# Side-chain swaps in a nanobody against a GreA/GreB domain protein

The target is the transcription elongation factor GreA/GreB C-terminal domain-containing protein from a Chloroflexota bacterium.

Target sequence: MTTIVCDRDTVKVGSRVRVLFSDGEEEYTIVGVEDADAVSRRISMESPLAVALLGHGAGEQVKVRAPGGLRAVTILDIASIY

Starting nanobody (VHH), numbered sequentially along the chain: QVQLVETGGGSVQAGDSLTLSCAASERIENAVALGWYRQVPGKEREPVAALFVNLDIANYADSVEGRFTISRDNAKNTMYLRMSSLKPEDTAVYYCAAYFLGPRRVVERYWGQGTQVTVSS

A model of the two together, with the target as the first chain:
């Protein structure tokens, strides 16, 4: 398998992202729509959370539209699954 | 290495107020986020309050919403947790936390040593 050295500066499809919400830290992997799986924390690139995170870097804070309104999230760490 | 020191814990009666302080060795105005956590013996440390510094938004756990307030004083390099209408369920060791973007482009979390808060009926 060829290892691709990816720029970890921003969130992309294929990123594993650790984030801080007000109620704790979570980790998600951003994947294509057909590969999404909530149990394994694989979220679709089209999901509200993924859309908010894509293109942002560690230390950045974004707002995510959720059922209860806009929620703040801080990006703690970005890693590539490749 | 960031050092955080909590003060202000103690024993109080239900319904009382108490303010915790957390002095930092680094400028908290440069933190990405600031927070307070608490831990009851035998349970995991749980979030209580968070201040998202760049967004200037404070969020709280449901159990403390409306009773606790996180704040900071950049000149004193100190964050605070004002706790009012305290309940026996609030008894825990309280920890401050600060989140800084490190040189490896990973946000690092730093903990204080903890301060005990005990609320009697």
């Amino acid at each position: 398998m060829t290892t691709i050295v990816c720029d970890r500066d921003t969130v992309k499809v294929g990123s594993r992202v650790r984030v801080l919400f007000s109620d704790g830290e979570e980790e998600y992997t951003i994947v294509g729509v057909e590969d999404a799986d909530a149990v394994s924390r694989r979220i679709s690139m089209e999901s509200p959370l993924a859309v908010a995170l894509l293109g942002h870097g560690a230390g950045e804070q974004v707002k995510v539209r959720a059922p209860g309104g806009l929620r703040a999230v801080t990006i703690l760490d970005i890693a590539s699954i490749y | 290495q960031v050092q955080l020191v909590e003060t202000g814990g103690g024993s109080v009666q239900a319904g009382d107020s108490l303010t915790l302080s957390c002095a930092a060795s680094e400028r908290i105005e440069n933190a990405v986020a600031l927070g307070w956590y608490r831990q009851v013996p035998g349970k995991e440390r749980e979030p209580v309050a968070a201040l998202f510094v760049n967004l200037d938004i404070a969020n709280y756990a449901d159990s403390v919403e409306g009773r606790f307030t996180i704040s900071r004083d950049n000149a004193k390099n100190t964050m605070y947790l004002r706790m009012s209408s305290l309940k026996p369920e609030d008894t825990a060791v309280y920890y401050c936390a600060a989140y800084f973007l490190g040189p490896r482009r990973v946000v690092e979390r730093y903990w204080g040593q903890g301060t005990q808060v005990t609320v009697s009926s």

All structures and outcomes here come from computation rather than measurement.

## p.Tyr99Ile

Should you prioritize p.Tyr99Ile when choosing which binders to make? No, predicted binding falls steeply from that of the starting design. The binder's Tyr99, in CDR3, rests against Leu20 on a target strand. Isoleucine is hydrophobic but shorter and branched, so it may not fill the ring's place. The mutant cannot be placed reliably on the target, leaving its contacts unknown, and Tyr99 stays.

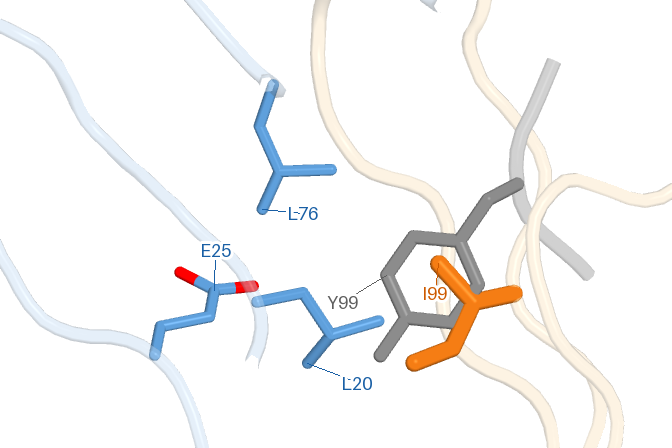
The p.Tyr99Ile swap, with the old side chain in gray, the new one in orange, and target Leu20, Glu25 and Leu76 in blue. Throughout, dashed lines are the polar contacts of just the one model drawn; the text goes by what most predictions agree on, which may be fewer bonds.

## p.Asn54Thr

Could p.Asn54Thr strengthen the binder's hold on the target? Yes, it is predicted to boost binding. In CDR2, Asn54 hydrogen-bonds through its backbone to target Gln61. Threonine preserves that bond and also nestles against Gln61, and this added packing probably explains the gain. The mutant becomes the best design so far, and Thr54 is carried forward.

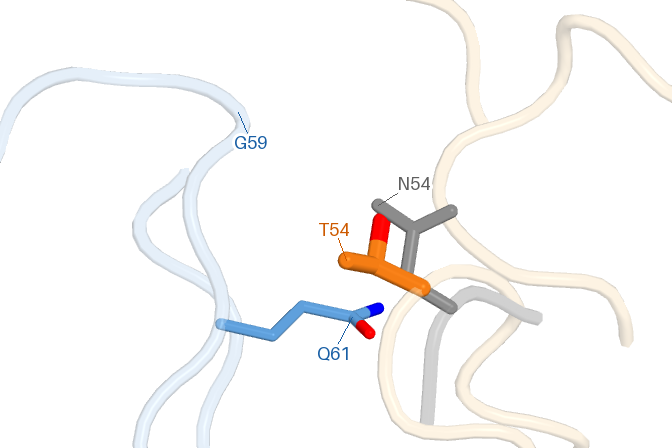
The p.Asn54Thr swap beside target Gly59 and Gln61.

## p.Phe52Ser

Does p.Phe52Ser make this binder stickier? No, it is modelled as less sticky than the best design so far. The CDR2 ring of Phe52 spans target Phe21, Ser22, Gln61, Ala72, Val73 and Thr74, whereas serine offers just a hydrogen bond to Gln61. Binder Ala50 also parts from target Ser22, and target Gln61 loses its packing with binder Thr54 and its bond to the backbone of binder Leu55. A small polar group seems poor compensation for a broad nonpolar surface, and Phe52 is kept.

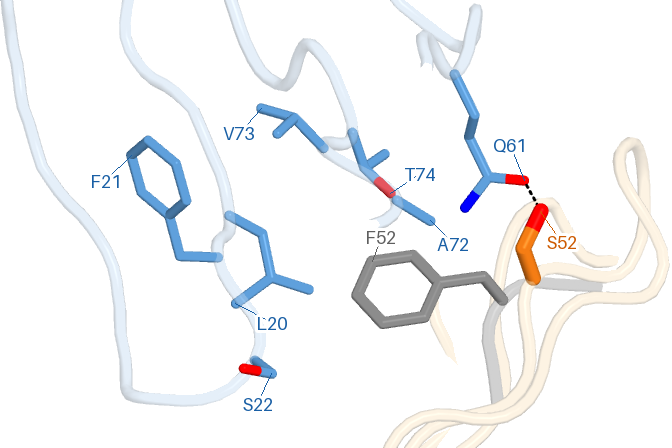
The p.Phe52Ser swap among target Leu20, Phe21, Ser22, Gln61, Ala72, Val73 and Thr74.

## p.Arg104Ser

Does p.Arg104Ser make the association less stable? No, predicted stability is about the same. Neither arginine nor serine makes lasting contact with the target from this CDR3 position, which may be why removing the charge matters so little. The swap is not adopted.

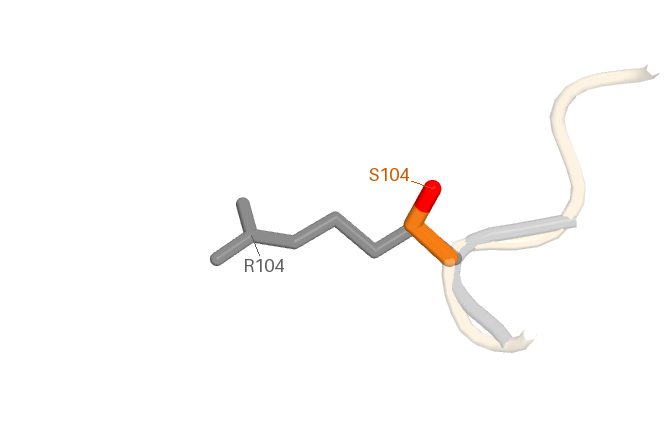
The p.Arg104Ser swap, with no target residue near enough to draw.

## p.Leu55Phe

What is p.Leu55Phe likely to do to binding? It is predicted to diminish it. Leu55 in CDR2 lies against target Gln61, Lys63 and Ala72. Phenylalanine retains the backbone hydrogen bond to Gln61 but trades Ala72 for target Val62.

Its neighbours adjust too: binder Ile57 moves from target Lys63 to Ala72, binder Ala50 and Phe52 both lose target Ser22, and Phe52 picks up target Leu20. The larger ring appears to push CDR2 into a poorer fit, so Leu55 remains.

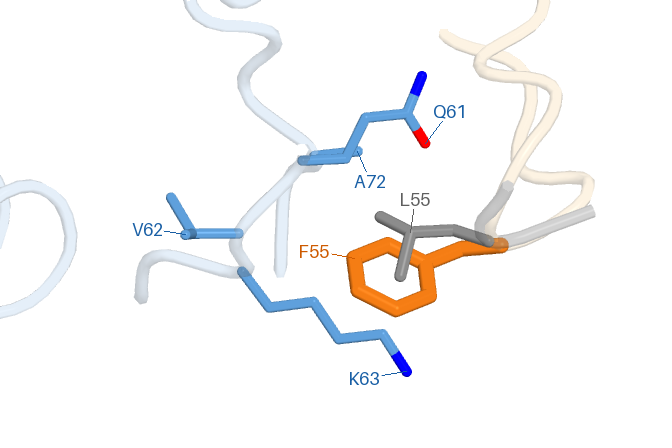
The p.Leu55Phe swap with target Gln61, Val62, Lys63 and Ala72.

## p.Thr54Gln

Does p.Thr54Gln deserve priority among binders to make? There is no particular reason, as computed binding is essentially unchanged. Like threonine, glutamine at this CDR2 site has both the backbone bond and the packing with target Gln61. It adds hydrogen bonds to the target backbone at Gly59 and Gln61, while binder Ile57 loses target Lys63. The new bonds may only repay the cost of ordering a flexible side chain and stripping away its water. Thr54 stays.

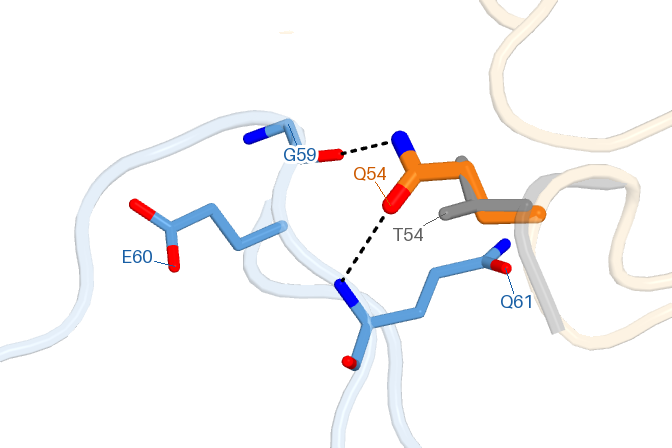
The p.Thr54Gln swap next to target Gly59, Glu60 and Gln61.

## p.Arg109His

Could p.Arg109His boost affinity? No, it is expected to reduce it. Arg109 in CDR3 forms a salt bridge with target Glu25. Histidine, shorter and mostly uncharged at neutral pH, only grazes that glutamate, and binder Ala50 loses contact with target Ser22. The missing charge pair is the likeliest cause, and arginine is retained.

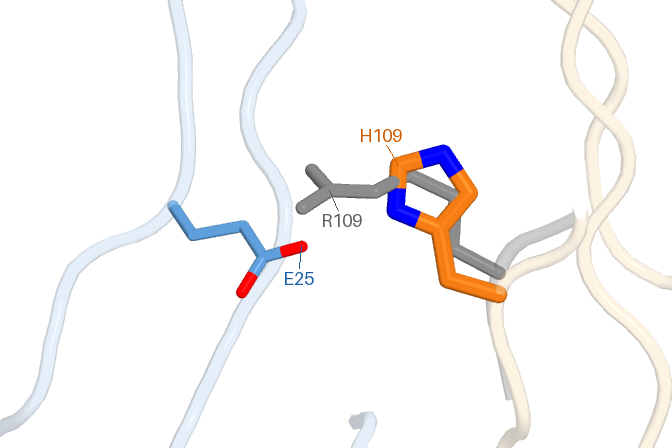
The p.Arg109His swap with target Glu25.

## p.Leu101Tyr

Is the binder stickier with p.Leu101Tyr? No, it is predicted to be far less sticky. Leu101 in CDR3 sits against Ala58 in a target loop. With tyrosine, no dependable bound arrangement emerges, so there are no new contacts to compare. The site may need leucine's particular shape and nonpolar character, and the swap is dropped.

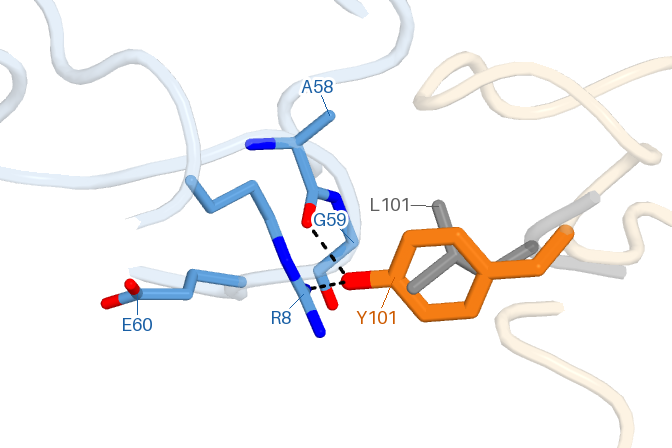
The p.Leu101Tyr swap near target Arg8, Ala58, Gly59 and Glu60.

## p.Arg105Asn

Does p.Arg105Asn destabilize the complex? No, its modelled stability hardly moves. Arg105 in CDR3 leans on target Asp9 and forms a salt bridge with it. Asparagine merely brushes target Asp9, Ala58, Leu76 and Asp77, and binder Ala50 loses target Ser22. The contacts alone do not explain why this is tolerated, though a bridge to a loop may be worth less than the one to target Glu25 on a strand. The best design so far keeps Arg105.

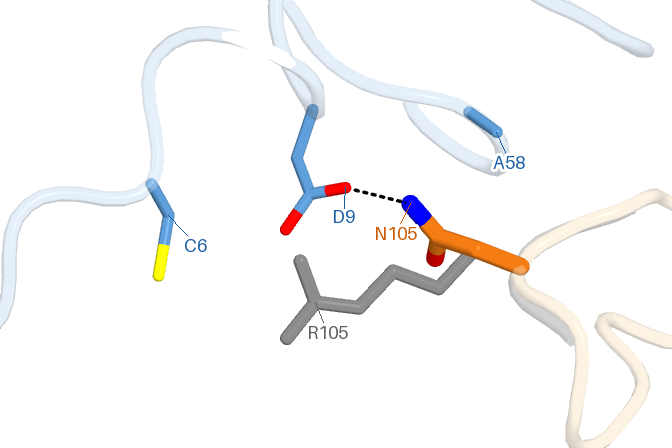
The p.Arg105Asn swap with target Cys6, Asp9 and Ala58.

## p.Ala33Thr

What effect is p.Ala33Thr likely to have? It is predicted to enhance binding greatly. Ala33 in CDR1 scarcely reaches target Leu20, Gln61 and Thr74. Threonine packs against Leu20 and hydrogen-bonds to both Gln61 and Thr74.

Threonine carries a methyl group and a hydroxyl on one short branch, which plausibly suits a spot where a nonpolar target side chain lies beside polar ones. This mutant, with both Thr33 and Thr54, becomes the best design so far.

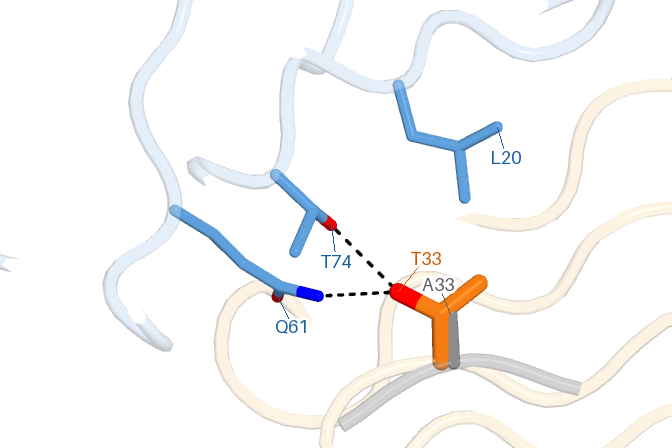
The p.Ala33Thr swap among target Leu20, Gln61 and Thr74.

## p.Tyr99Ile in the design with Thr33 and Thr54

Should you prioritize p.Tyr99Ile in this background? No, predicted binding falls sharply. Where the CDR3 tyrosine rests on target Leu20, isoleucine only skims target Leu20 and Leu76. Binder Thr33, Phe52 and Leu101 also lose their packing on target Leu20, Thr74 and Ala58, respectively.

New contacts do not make up for this: binder Val32 meets target Gln61, and binder Arg105 bonds to the backbone of target Ala58 and pairs with target Glu60. The scattered losses suggest that Tyr99 helps seat all three binding loops, and it is kept.

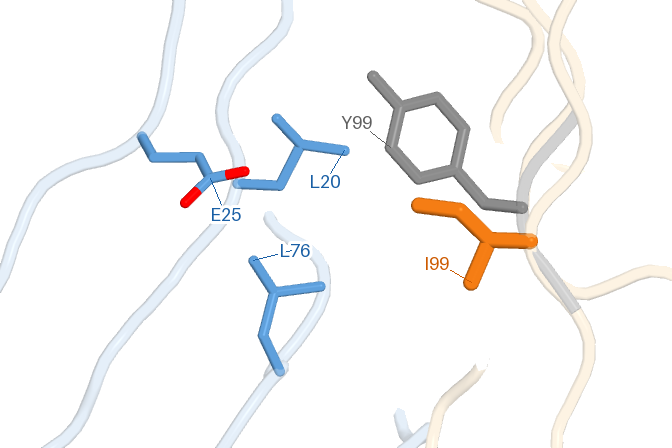
The p.Tyr99Ile swap beside target Leu20, Glu25 and Leu76.

## p.Phe52Ile

Could p.Phe52Ile tighten the binder's grip? No, it is expected to weaken binding greatly. Of the broad target patch under the CDR2 ring, isoleucine covers only Gln61 and Ala72. Binder Ala50 and Ile57 lose target Ser22 and Lys63, respectively, and binder Leu55 loses its backbone bond to target Gln61. That glutamine gains packing from binder Val32 and a hydrogen bond from binder Thr54. Hydrophobicity alone apparently cannot replace a flat ring here, so the swap is discarded.

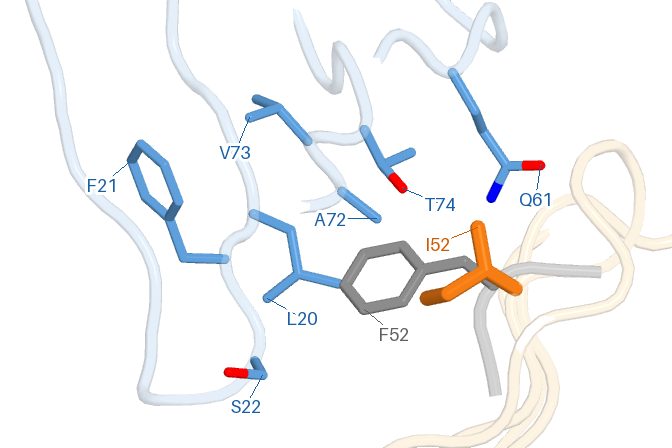
The p.Phe52Ile swap with target Leu20, Phe21, Ser22, Gln61, Ala72, Val73 and Thr74.

## p.Phe52Trp

Does p.Phe52Trp give a stickier binder? No, the prediction is for a less sticky one. Tryptophan preserves most of the phenylalanine's contacts but loses target Thr74, while its CDR2 neighbours Ala50 and Ile57 come away from target Ser22 and Lys63. Taken with serine and isoleucine, this suggests a patch that favors an aromatic ring of phenylalanine's size. Phe52 stays.

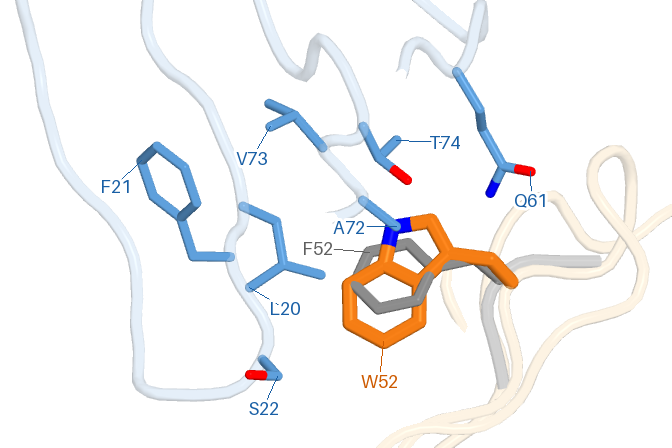
The p.Phe52Trp swap among target Leu20, Phe21, Ser22, Gln61, Ala72, Val73 and Thr74.

## p.Val53Thr

Is the association less stable with p.Val53Thr? No, it is computed to be about as stable. Valine and threonine have similar shapes, and each makes only glancing contact with target Gln61 from this CDR2 position. The added hydroxyl seems to find no useful partner on the target, and Val53 is left in place.

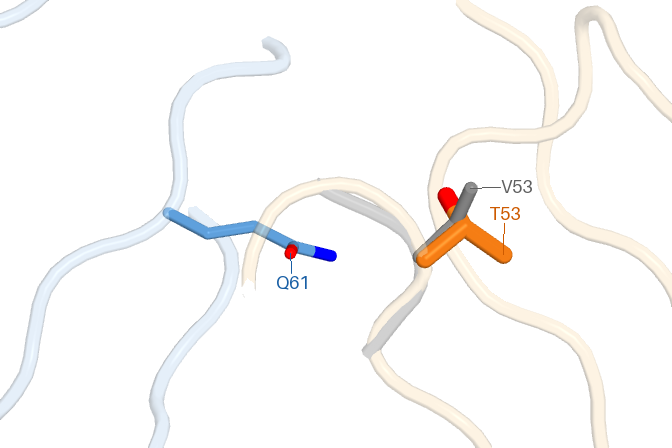
The p.Val53Thr swap near target Gln61.

## p.Phe100Tyr

What is p.Phe100Tyr likely to do to binding? Next to nothing, by prediction. Although this CDR3 residue lies between the binder's Tyr99 and Leu101, neither ring engages the target consistently. Adjacent side chains often point in different directions and can have very different roles. The swap is not carried forward.

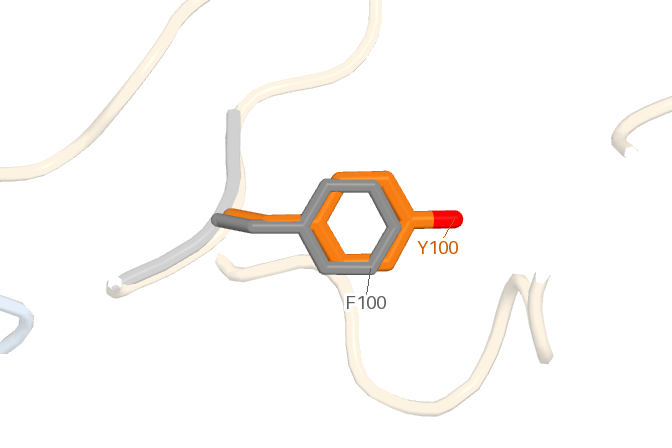
The p.Phe100Tyr swap, with no target residue close enough to show.

## p.Glu108Arg

Should p.Glu108Arg move up the list of binders to make? Not especially, since predicted binding stays level. The swap reverses a charge in CDR3, but neither side chain has a steady partner on the target, which probably explains the indifference. Glu108 remains.

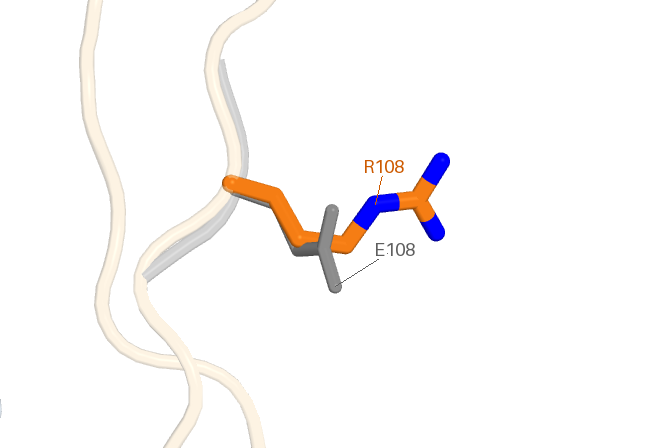
The p.Glu108Arg swap, with no target residue within drawing range.

## p.Tyr99Lys

Could p.Tyr99Lys raise affinity? No, it is predicted to lower it drastically. The swap puts a flexible, charged chain where the CDR3 ring meets nonpolar target Leu20, and the resulting complex is too uncertain for its contacts to be read. Since isoleucine also fares badly, the position seems to need something tyrosine supplies, perhaps its broad ring. Tyr99 is retained.

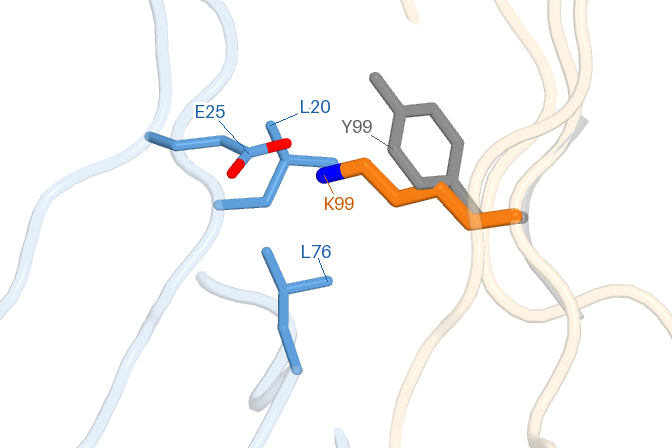
The p.Tyr99Lys mutant laid onto the earlier design's pose, with target Leu20, Glu25 and Leu76.

## p.Leu101His

Does p.Leu101His make the binder stickier? No, it is modelled as much less sticky. A polar ring replaces the CDR3 leucine that touches target Ala58, and the mutant finds no convincing position on the target. As with tyrosine, a mismatch of shape or polarity is plausible, but there are no contacts to confirm it. Leu101 stays.

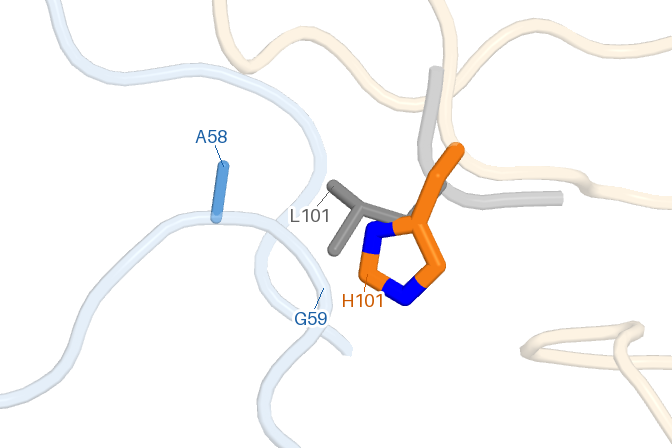
The p.Leu101His swap beside target Ala58 and Gly59.

## p.Leu101Asp

Does p.Leu101Asp make the association less stable? Yes, it is predicted to be far less stable. Aspartate brings a negative charge to the CDR3 site where leucine meets the methyl group of target Ala58, and no trustworthy bound structure results. Because aspartate is small, excess bulk cannot explain every loss at this position. A need for a nonpolar, aliphatic side chain would fit tyrosine, histidine and aspartate alike. The swap is set aside.

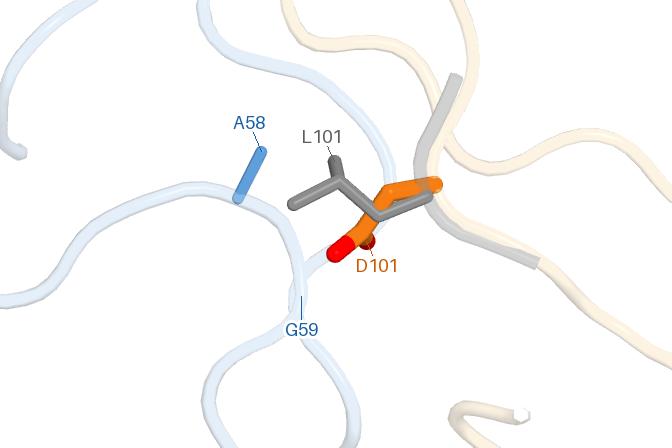
The p.Leu101Asp mutant laid onto the earlier design's pose, with target Ala58 and Gly59.

## The final design: p.Ala33Thr + p.Asn54Thr

The best design overall carries p.Ala33Thr + p.Asn54Thr. It is predicted to bind far better than the starting nanobody, and its interface is modelled with confidence.

Final sequence: QVQLVETGGGSVQAGDSLTLSCAASERIENAVTLGWYRQVPGKEREPVAALFVTLDIANYADSVEGRFTISRDNAKNTMYLRMSSLKPEDTAVYYCAAYFLGPRRVVERYWGQGTQVTVSS

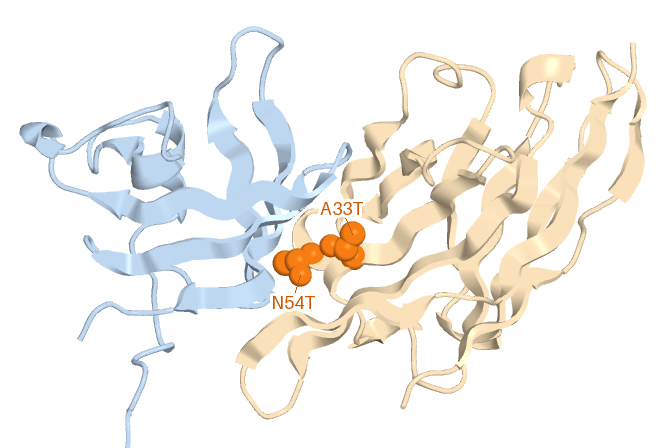
The whole final complex, with the target in pale blue, the binder in pale orange and the side chains changed by p.Ala33Thr + p.Asn54Thr as orange spheres.

## What this target wants from a binder

The predictions favor closely fitted packing at the heart of the interface. That means binder Phe52 across the target patch formed by Phe21, Ser22, Gln61 and Ala72 to Thr74, binder Tyr99 on target Leu20, and binder Leu101 on target Ala58. At binder position 55, leucine suits target Gln61, Lys63 and Ala72 better than phenylalanine does.

They also favor polar residues that pack as well as hydrogen-bond. Binder Thr33 brings the largest gain, engaging target Leu20, Gln61 and Thr74 together, while threonine or glutamine at binder position 54 serves about equally against target Gln61. Among salt bridges, the one from binder Arg109 to target Glu25 appears worth keeping, whereas that from binder Arg105 to target Asp9 seems dispensable. Backbone hydrogen bonds from binder Val32 and Val107 to target Gln61 and Leu76 are present in both the starting and final designs, though neither position is tested.

The predictions argue against replacing the rings at binder positions 52 and 99 with non-aromatic side chains, enlarging residue 52 or 55, or placing a polar ring or a negative charge at 101. They show little to gain from the swaps tried at binder positions 53, 100, 104 and 108, which have little or no contact with the target.